# Reshaping a helical minibinder against ribonuclease H

The binder covers a mostly helical surface of ribonuclease H from Chloroflexota, bordered by loops and a stretch of β-sheet. Leucines offer nonpolar footholds among arginines and lysines, and several backbone groups are open to hydrogen bonding.

Target sequence: MFQVTLYSDGSCLGNPGPGGYAAVLDCNGRFKEITGGSDHTTNNRMELQAVIAGLQALKRRCLVTVVTDSQYVVTILNNGRAKANLELVKQLRQLTLHHDITVQHVPGHSGHEMNERCDRLANAAAKQRQQAVNPCQEVVPCAA

Starting binder, 75 residues: QKKLTEKEEDKRQKKIVKASKKILKMLDKLEDEKQIEKEFKKAMKLAKNRFLLKALKNLKQFFKDTVEEKKKEQQ

Predicted complex (target, then binder):
């Protein structure tokens, strides 16, 4: 059975607002990046979506370690109550039946290279959605 | 003292995934809560792997949360 590390992060510019998510899959030093965004979302929704997107990219049953700085994601993966985002929680919990899942919580901004990479990718995706929602702001003013 | 082979684990996992789809359809149709709990109990007996048991408990928590939210809407 393949062992995979799934690094994940979500970002949201405003809460709610434009957001982005990133997942990086590491299987024996082979990496795959997955990113996406949403025009109107929340940080917790993007954190869930990052893990969902990473798990959806797996083509066979794996032993997956989910690495996240989101206590919310940790709670959801460890049988915690969900009061919001039930459609994403349903999707995530269904996906956990397809793989052998463990979760590792890491502190945010801990200097962990792969978590910092996910943070940058998620933030970039969020900024791309911000530009799409406010296209007039994509034109750089000539002032200053 | 008998370990399940990887092939036997995969067969059980596939049965549990099928059962979970049935359970969620029953929940979407607002079927009897007691019947849904019975289906969870059956699925948990098939889960000989701690990861599958954890995943089923997660899905059962989603079921409990969904029922609780529906009761609040009826108040």
């Amino acid at each position: 059975m393949f062992q995979v590390t799934l690094y994940s992060d979500g970002s949201c510019l405003g809460n709610p607002g434009p957001g982005g998510y990133a997942a990086v899959l590491d299987c024996n030093g082979r990496f795959k990046e997955i990113t996406g965004g949403s025009d109107h979302t929340t940080n917790n929704r993007m954190e869930l979506q990052a893990v969902i997107a990473g798990l959806q990219a797996l083509k066979r049953r794996c032993l997956v370690t989910v690495v996240t700085d989101s206590q919310y994601v940790v709670t959801i993966l460890n049988n915690g109550r969900a009061k919001a985002n039930l459609e994403l929680v349903k999707q995530l919990r269904q996906l956990t039946l397809h793989h052998d899942i463990t979760v590792q919580h890491v502190p945010g901004h801990s200097g962990h290279e792969m978590n910092e990479r996910c943070d940058r990718l998620a933030n970039a995706a969020a900024k791309q959605r911000q530009q799409a929602v406010n296209p007039c702001q994509e034109v750089v003013p000539c002032a200053a | 003292q008998k370990k399940l082979t990887e092939k036997e684990e995969d067969k059980r996992q596939k049965k549990i995934v099928k059962a979970s789809k049935k359970i969620l359809k029953m929940l979407d149709k607002l079927e009897d809560e007691k019947q849904i709990e019975k289906e969870f109990k059956k699925a948990m007996k098939l889960a000989k792997n701690r990861f599958l048991l954890k995943a089923l408990k997660n899905l059962k928590q989603f079921f409990k949360d969904t029922v609780e939210e529906k009761k609040k809407e009826q108040q």

The binder's third helix runs from Phe51, on the target's strands, past Ala55 and Leu56, on target Leu97, to Asp65, beside target Arg81. Its first helix adds salt bridges from Asp10 and Asp28 to target Arg61 and Lys90, respectively.

Every structure here is predicted, and every binding outcome is inferred from those models rather than measured. Each design is made from, and compared with, the best so far, called the baseline.

## Leu24Gln, Asn58His

Glutamine in place of Leu24 and histidine in place of Asn58 are predicted to weaken binding greatly. In the baseline, Leu24 rests against target Lys90 and Gln94, while Asn58 hydrogen-bonds to the target backbone at Leu77 and Asn79. A histidine ring may fit poorly there, but the variant has no reliable placement to inspect.

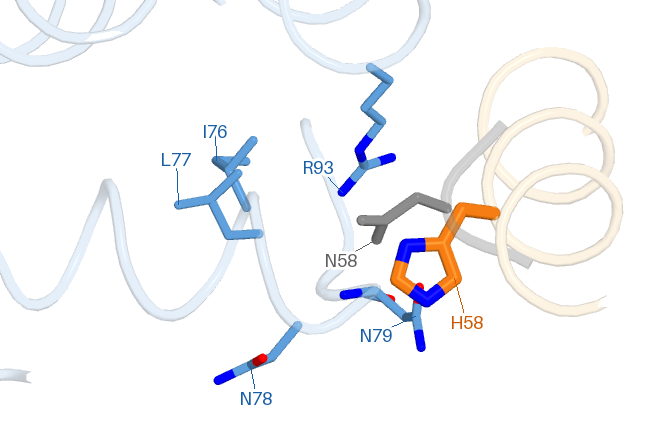
Asn58His laid onto the baseline pose, with the old side chain gray, the new orange, and target residues including Asn79 and Arg93 blue. The close-ups each come from a single predicted structure, whose polar contacts are dashed; some don't hold up in repeat predictions, and the text doesn't count them.

## Phe51Tyr

With tyrosine in place of Phe51, predicted binding is improved. Both rings lie against target Leu63, Asp100, Ile101 and Thr102, so the contacts do not explain the gain, though a hydroxyl may suit this partly polar patch. Tyr51 is carried forward.

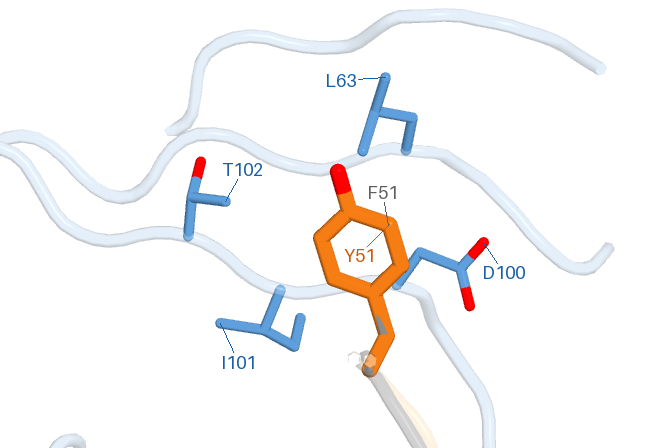
Phe51Tyr with target Leu63, Asp100, Ile101 and Thr102.

## Glu6Ile, Glu68Asp

Isoleucine in place of Glu6 and aspartate in place of Glu68 give a large predicted loss. Position 6 gives up only a glancing contact with target Met1. Position 68 loses its salt bridge to target Arg81, plausibly because aspartate is one carbon shorter.

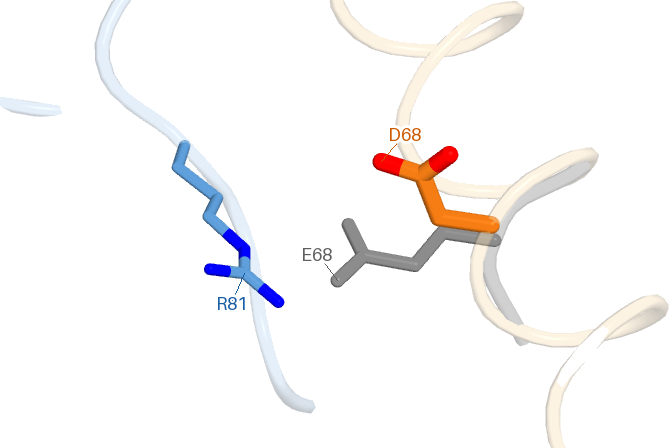
Glu68Asp with target Arg81.

## Gln13Glu, Leu52Arg, Gln61Ala, Phe62Leu

Glutamate, arginine, alanine and leucine in place of Gln13, Leu52, Gln61 and Phe62 are predicted to destabilize the complex severely. Glu13 and Arg52 gain salt bridges to target Arg61 and Asp100, but binder Asp10 loses its own to Arg61. Ala61 only grazes the target, and Leu62 misses target Leu86. The new charge pairs apparently cannot offset these losses.

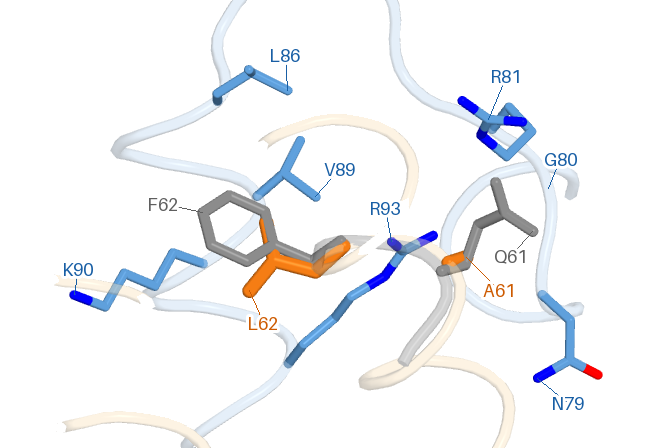
Phe62Leu and Gln61Ala with target Arg81, Leu86, Lys90 and Arg93.

## Tyr51Ile, Asn58Gly, Leu59Ala, Glu68Ala

Predicted binding is sharply reduced with isoleucine in place of Tyr51, glycine in place of Asn58, and alanines in place of Leu59 and Glu68. No dependable pose emerges. The ring on the target's strands, the asparagine's side-chain hydrogen bonds and the charge facing target Arg81 all go at once, so the cost cannot be apportioned.

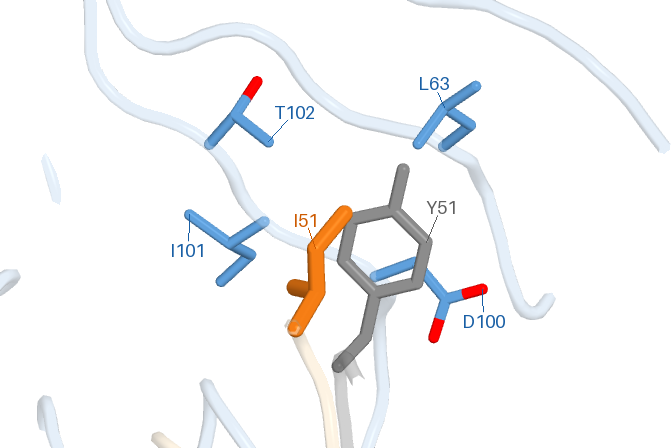
Tyr51Ile with target Leu63 and Asp100 through Thr102.

## Asp65Glu, Lys72Glu

Glutamates in place of Asp65 and Lys72 are predicted to diminish binding markedly. Glu65 keeps the contacts with target Arg81 and Ala82 and adds a salt bridge to target Arg93, while a like-charge approach to Arg81 disappears with Lys72. These look favorable and leave the result largely unexplained, although binder Asn58 loses its hydrogen bond to the backbone of target Asn79.

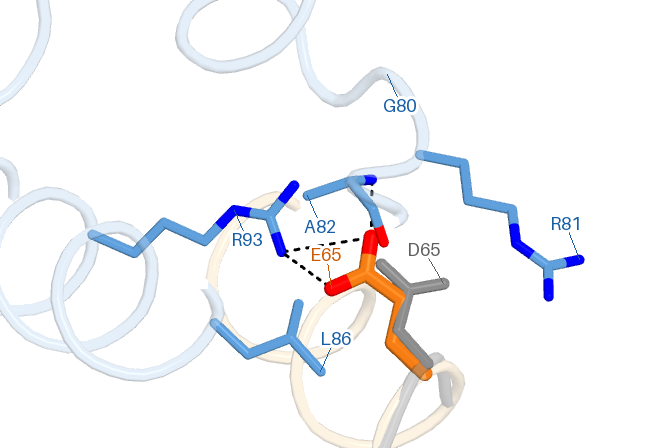
Asp65Glu with target Arg81, Ala82 and Arg93.

## Glu6Arg, Leu56Phe, Gln61Trp, Lys72Arg

Arginines in place of Glu6 and Lys72, phenylalanine in place of Leu56 and tryptophan in place of Gln61 bring a steep predicted loss. The binder's position becomes uncertain. Large rings may crowd target Leu97, where Leu56 sits in the baseline, or target Arg81 and Arg93, where Gln61 sits.

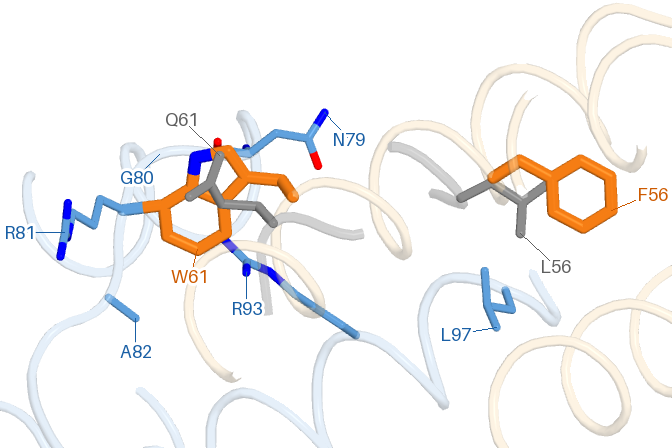
Gln61Trp and Leu56Phe with target Arg81, Arg93 and Leu97.

## Glu6Gly, Asn58Gln

With glycine in place of Glu6 and glutamine in place of Asn58, predicted binding is much reduced. Gln58 reaches the backbone of target Leu77 but drops the hydrogen bonds to target Ile76, Asn79 and Arg93. Binder Lys54 and Asp65 also lose contacts, suggesting that the longer amide displaces the helix.

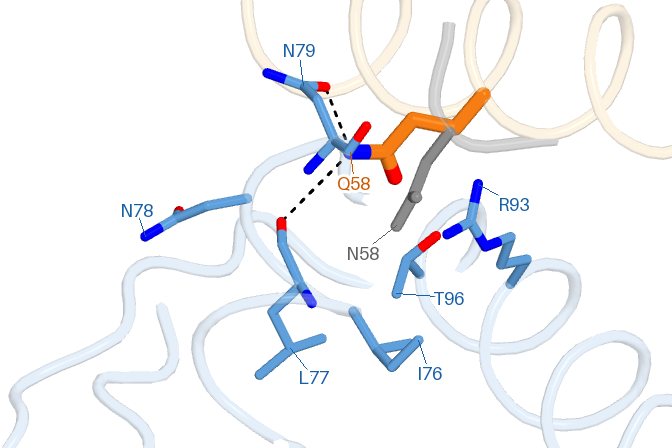
Asn58Gln with target Ile76, Leu77, Asn79 and Arg93.

## Tyr51Trp, Asn58His, Glu69Gln, Lys72Pro

Tryptophan, histidine, glutamine and proline in place of Tyr51, Asn58, Glu69 and Lys72 are predicted to weaken binding drastically. Without a trustworthy pose, the suspects are extra bulk against the target's strands, histidine crowding target Asn79, and proline disrupting the binder's helix.

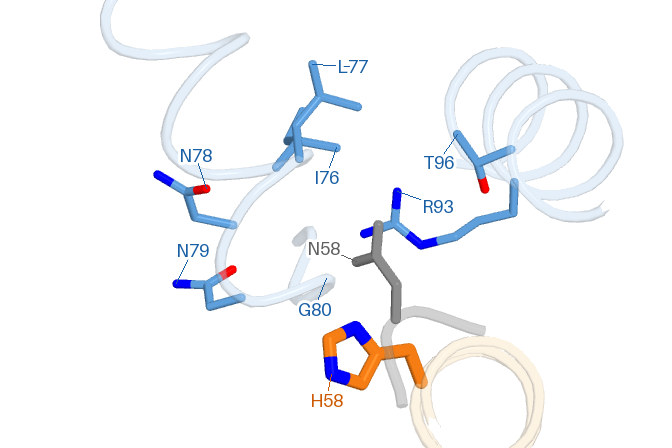
Asn58His with target Ile76, Asn79 and Arg93.

## Ser20Asp

Aspartate in place of Ser20 produces a large predicted loss. The serine only brushes target Gln94 and Leu97, yet the variant cannot be placed reliably. A larger, charged group probably sheds water beside that leucine without finding a compensating partner.

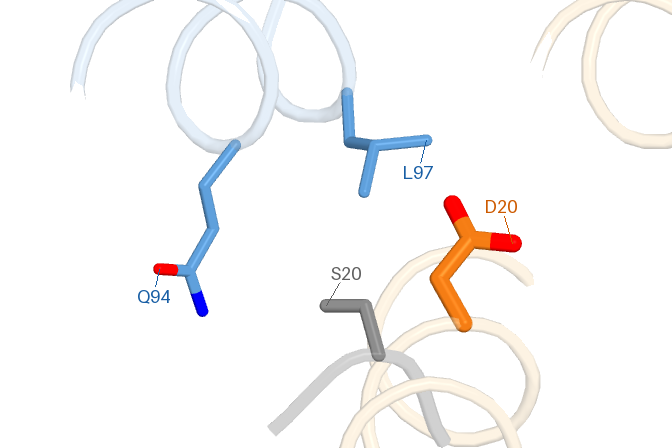
Ser20Asp laid onto the baseline pose, with target Gln94 and Leu97.

## Ile23Leu, Asp65Glu

Leucine in place of Ile23 and glutamate in place of Asp65 are predicted to destabilize the complex greatly, leaving its arrangement uncertain. Ile23 has no lasting target contact, so any effect there may act through the binder's fold. The other replacement lengthens the side chain beside target Arg81 and Ala82.

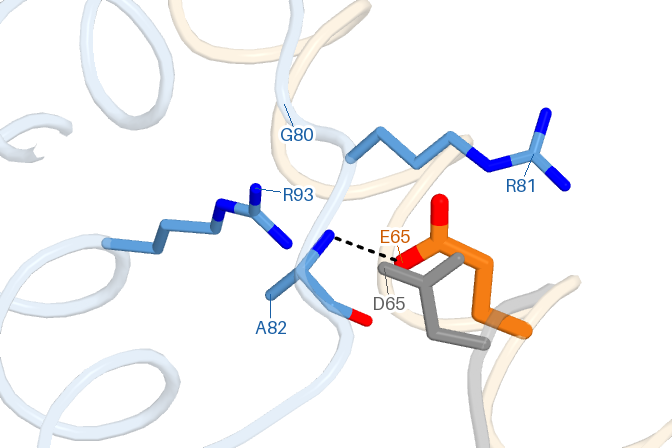
Asp65Glu with target Gly80, Arg81, Ala82 and Arg93.

## Asp28Ser, Asp65Glu

Serine in place of Asp28, with glutamate in place of Asp65, leaves predicted binding heavily reduced. There is no convincing pose. Serine cannot keep the salt bridge to target Lys90, but its effect is inseparable from the glutamate's.

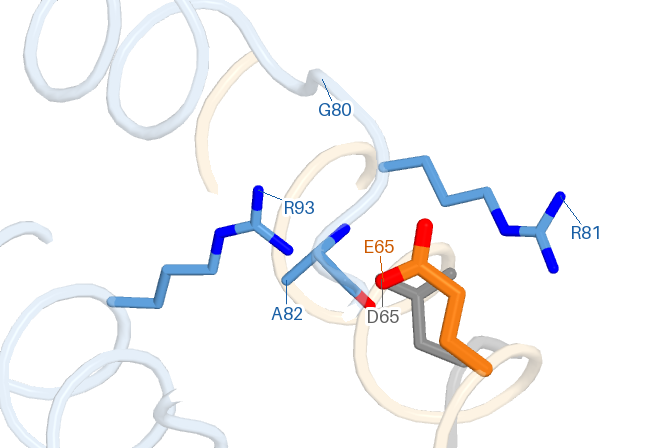
Asp65Glu laid onto the baseline pose, with target Arg81 and Ala82.

## Leu59Ser

Serine in place of Leu59 is predicted to diminish binding severely. The leucine makes only light contact with target Arg93 and Leu97, yet the variant finds no secure placement. Its nonpolar bulk may support the binder's helices or shield the interface from water.

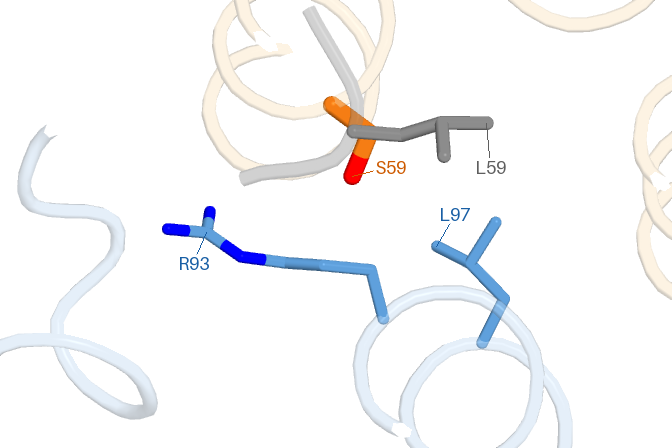
Leu59Ser with target Arg93 and Leu97.

## Gln13Arg, Phe62Tyr

Arginine in place of Gln13 and tyrosine in place of Phe62 are predicted to strengthen binding. Arg13 keeps the hydrogen bond to the backbone of target Leu97, adds one to that of target His99, and pairs with target Asp100. Tyr62 retains the packing against target Leu86 and Lys90.

The additions plausibly outweigh repulsion from target Arg61 and two lost contacts, binder Val17 with Leu97 and binder Asp28 with Lys90, though neither replacement is tested alone. Both join the baseline.

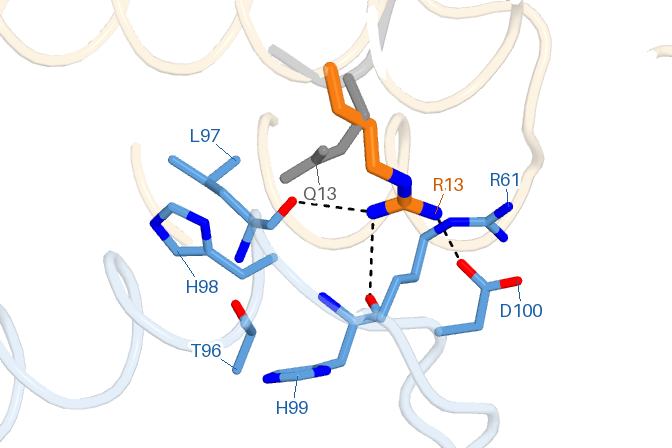
Gln13Arg with target Arg61, Leu97, His99 and Asp100.

## Asn49Gln, Leu56Arg

A large predicted loss follows from glutamine in place of Asn49 and arginine in place of Leu56. In the baseline, Asn49 hydrogen-bonds to target Asp100 and Leu56 meets target Leu97. A charge likely suits that leucine poorly, but the modelled complex is too uncertain to tell.

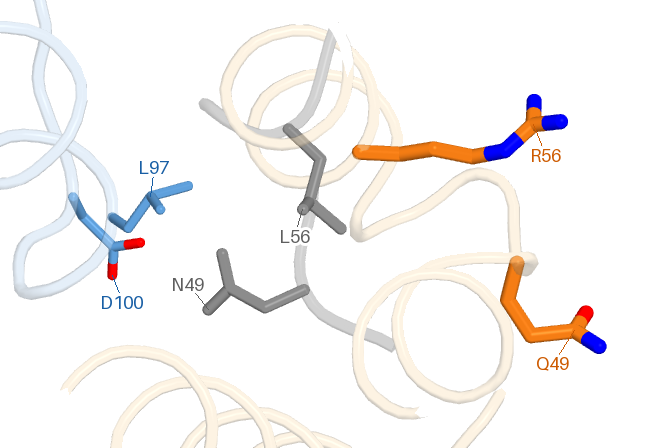
Leu56Arg and Asn49Gln with target Leu97 and Asp100.

## Glu6Thr, Leu24Ala, Leu52Lys, Asp65Glu

Threonine, alanine, lysine and glutamate in place of Glu6, Leu24, Leu52 and Asp65 are predicted to weaken binding sharply. No reliable pose results. The replacements remove a charge now paired with target Arg61, shrink the side chain against target Lys90 and Gln94, and put a charge where Leu52 meets target Leu97.

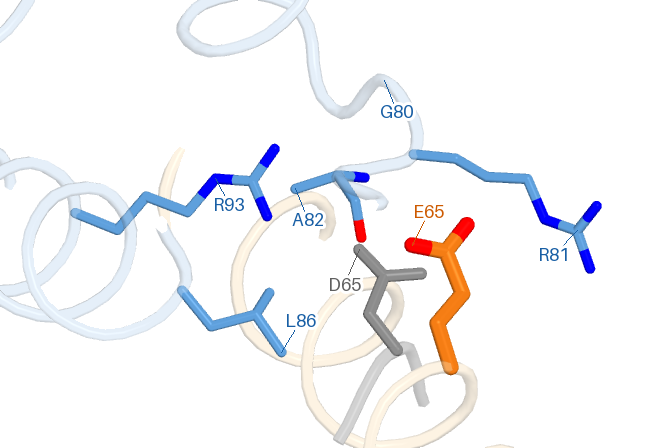
Asp65Glu laid onto the baseline pose, with target Arg81, Ala82 and Leu86.

## Glu9Tyr, Arg13Asn, Tyr51Phe, Tyr62Leu

With tyrosine, asparagine, phenylalanine and leucine in place of Glu9, Arg13, Tyr51 and Tyr62, predicted binding is greatly reduced and the pose is unresolved. This alters every position changed in the baseline, plus one touching target Arg61. Asparagine lacks the charge and reach that arginine brings to target Asp100.

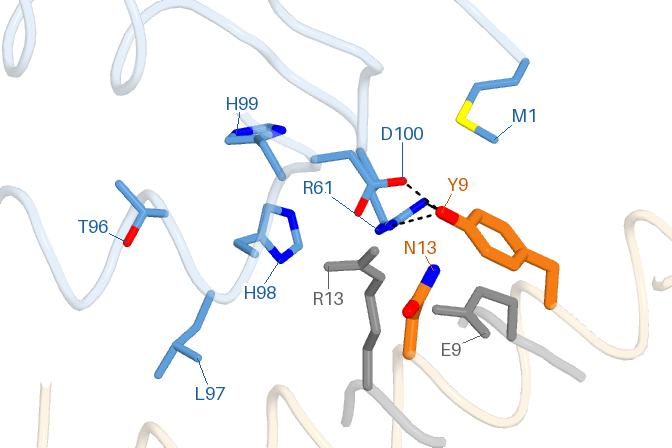
Arg13Asn and Glu9Tyr with target Arg61, His99 and Asp100.

## Val17Ile, Asn58Gly, Lys60Tyr, Lys70Arg

Isoleucine, glycine, tyrosine and arginine in place of Val17, Asn58, Lys60 and Lys70 are predicted to stabilize the complex. Ile17 reaches target Leu97 as well as His98, and Gly58 hydrogen-bonds through its backbone to target Asn79 and Arg93. Binder Leu59 settles against target Arg93 and Gln94, and Asp28 regains its salt bridge, although binder Leu52 and Lys54 lose some packing. Tyr60 and Arg70 make no persistent target contact.

Glycine may let the helix sit closer, but it also appears in an earlier losing design, so its neighbors probably matter. All four replacements are carried forward and share the credit.

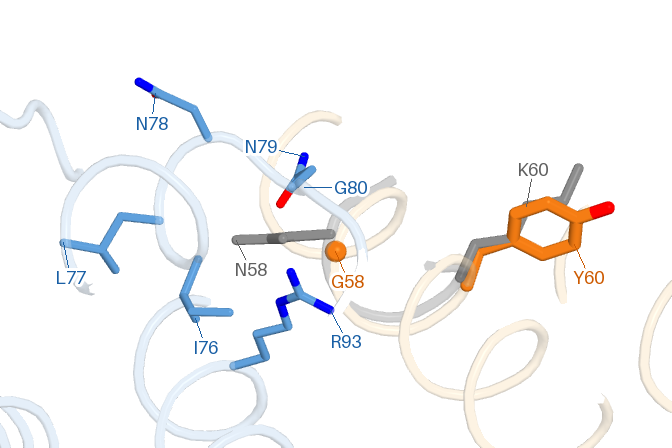
Asn58Gly and Lys60Tyr with target Ile76 through Gly80 and Arg93.

## Leu56Lys, Tyr62Val

Lysine in place of Leu56 and valine in place of Tyr62 give a large predicted loss. Lys56 scarcely reaches target Leu97, while Val62 keeps target Lys90 but trades Leu86 for Val89 and Arg93. Poorer coverage of both target leucines may outweigh a new hydrogen bond from binder Ser20 to target Gln94.

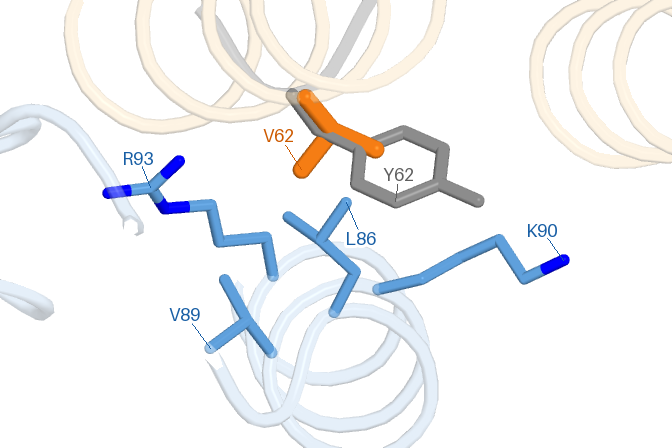
Tyr62Val with target Leu86, Val89, Lys90 and Arg93.

## The best design and what the target favors

The best design carries Gln13Arg, Val17Ile, Phe51Tyr, Asn58Gly, Lys60Tyr, Phe62Tyr and Lys70Arg. Its interface is modelled with confidence, and predicted binding is greatly improved over the start.

Final sequence: QKKLTEKEEDKRRKKIIKASKKILKMLDKLEDEKQIEKEFKKAMKLAKNRYLLKALKGLYQYFKDTVEERKKEQQ

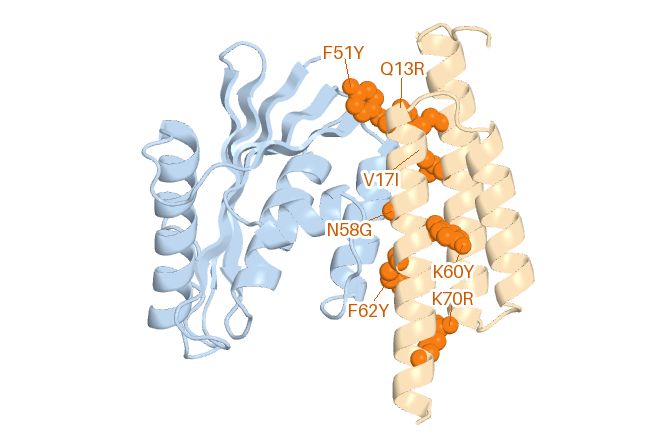
The final complex, with the target pale blue, the binder pale orange, and side chains that differ from the start as orange spheres.

The predictions favor a nonpolar collar around target Leu97, supplied by binder Ile17, Ala55, Leu56 and Leu59. Aromatic rings flank it, with Tyr51 on the target's strands and Tyr62 on target Leu86 and Lys90. Only Tyr51 shows a predicted gain in isolation.

Among polar contacts, they favor a long, positive side chain at binder position 13, reaching target Asp100 and the adjoining backbone. Acids at binder positions 6, 10 and 28 complement target Arg61 and Lys90. Along the target loop from Asn79 to Ala82, compact residues fare best: glycine or asparagine at binder position 58, and aspartate at 65.

The clearest things to avoid are aspartate at binder position 20 and serine at 59, each a large predicted loss at a site of seemingly minor contact. On evidence from combined replacements only, the predictions also disfavor histidine or glutamine at 58, charged or aromatic residues at 56, aliphatic residues at 62, and glutamate at 65.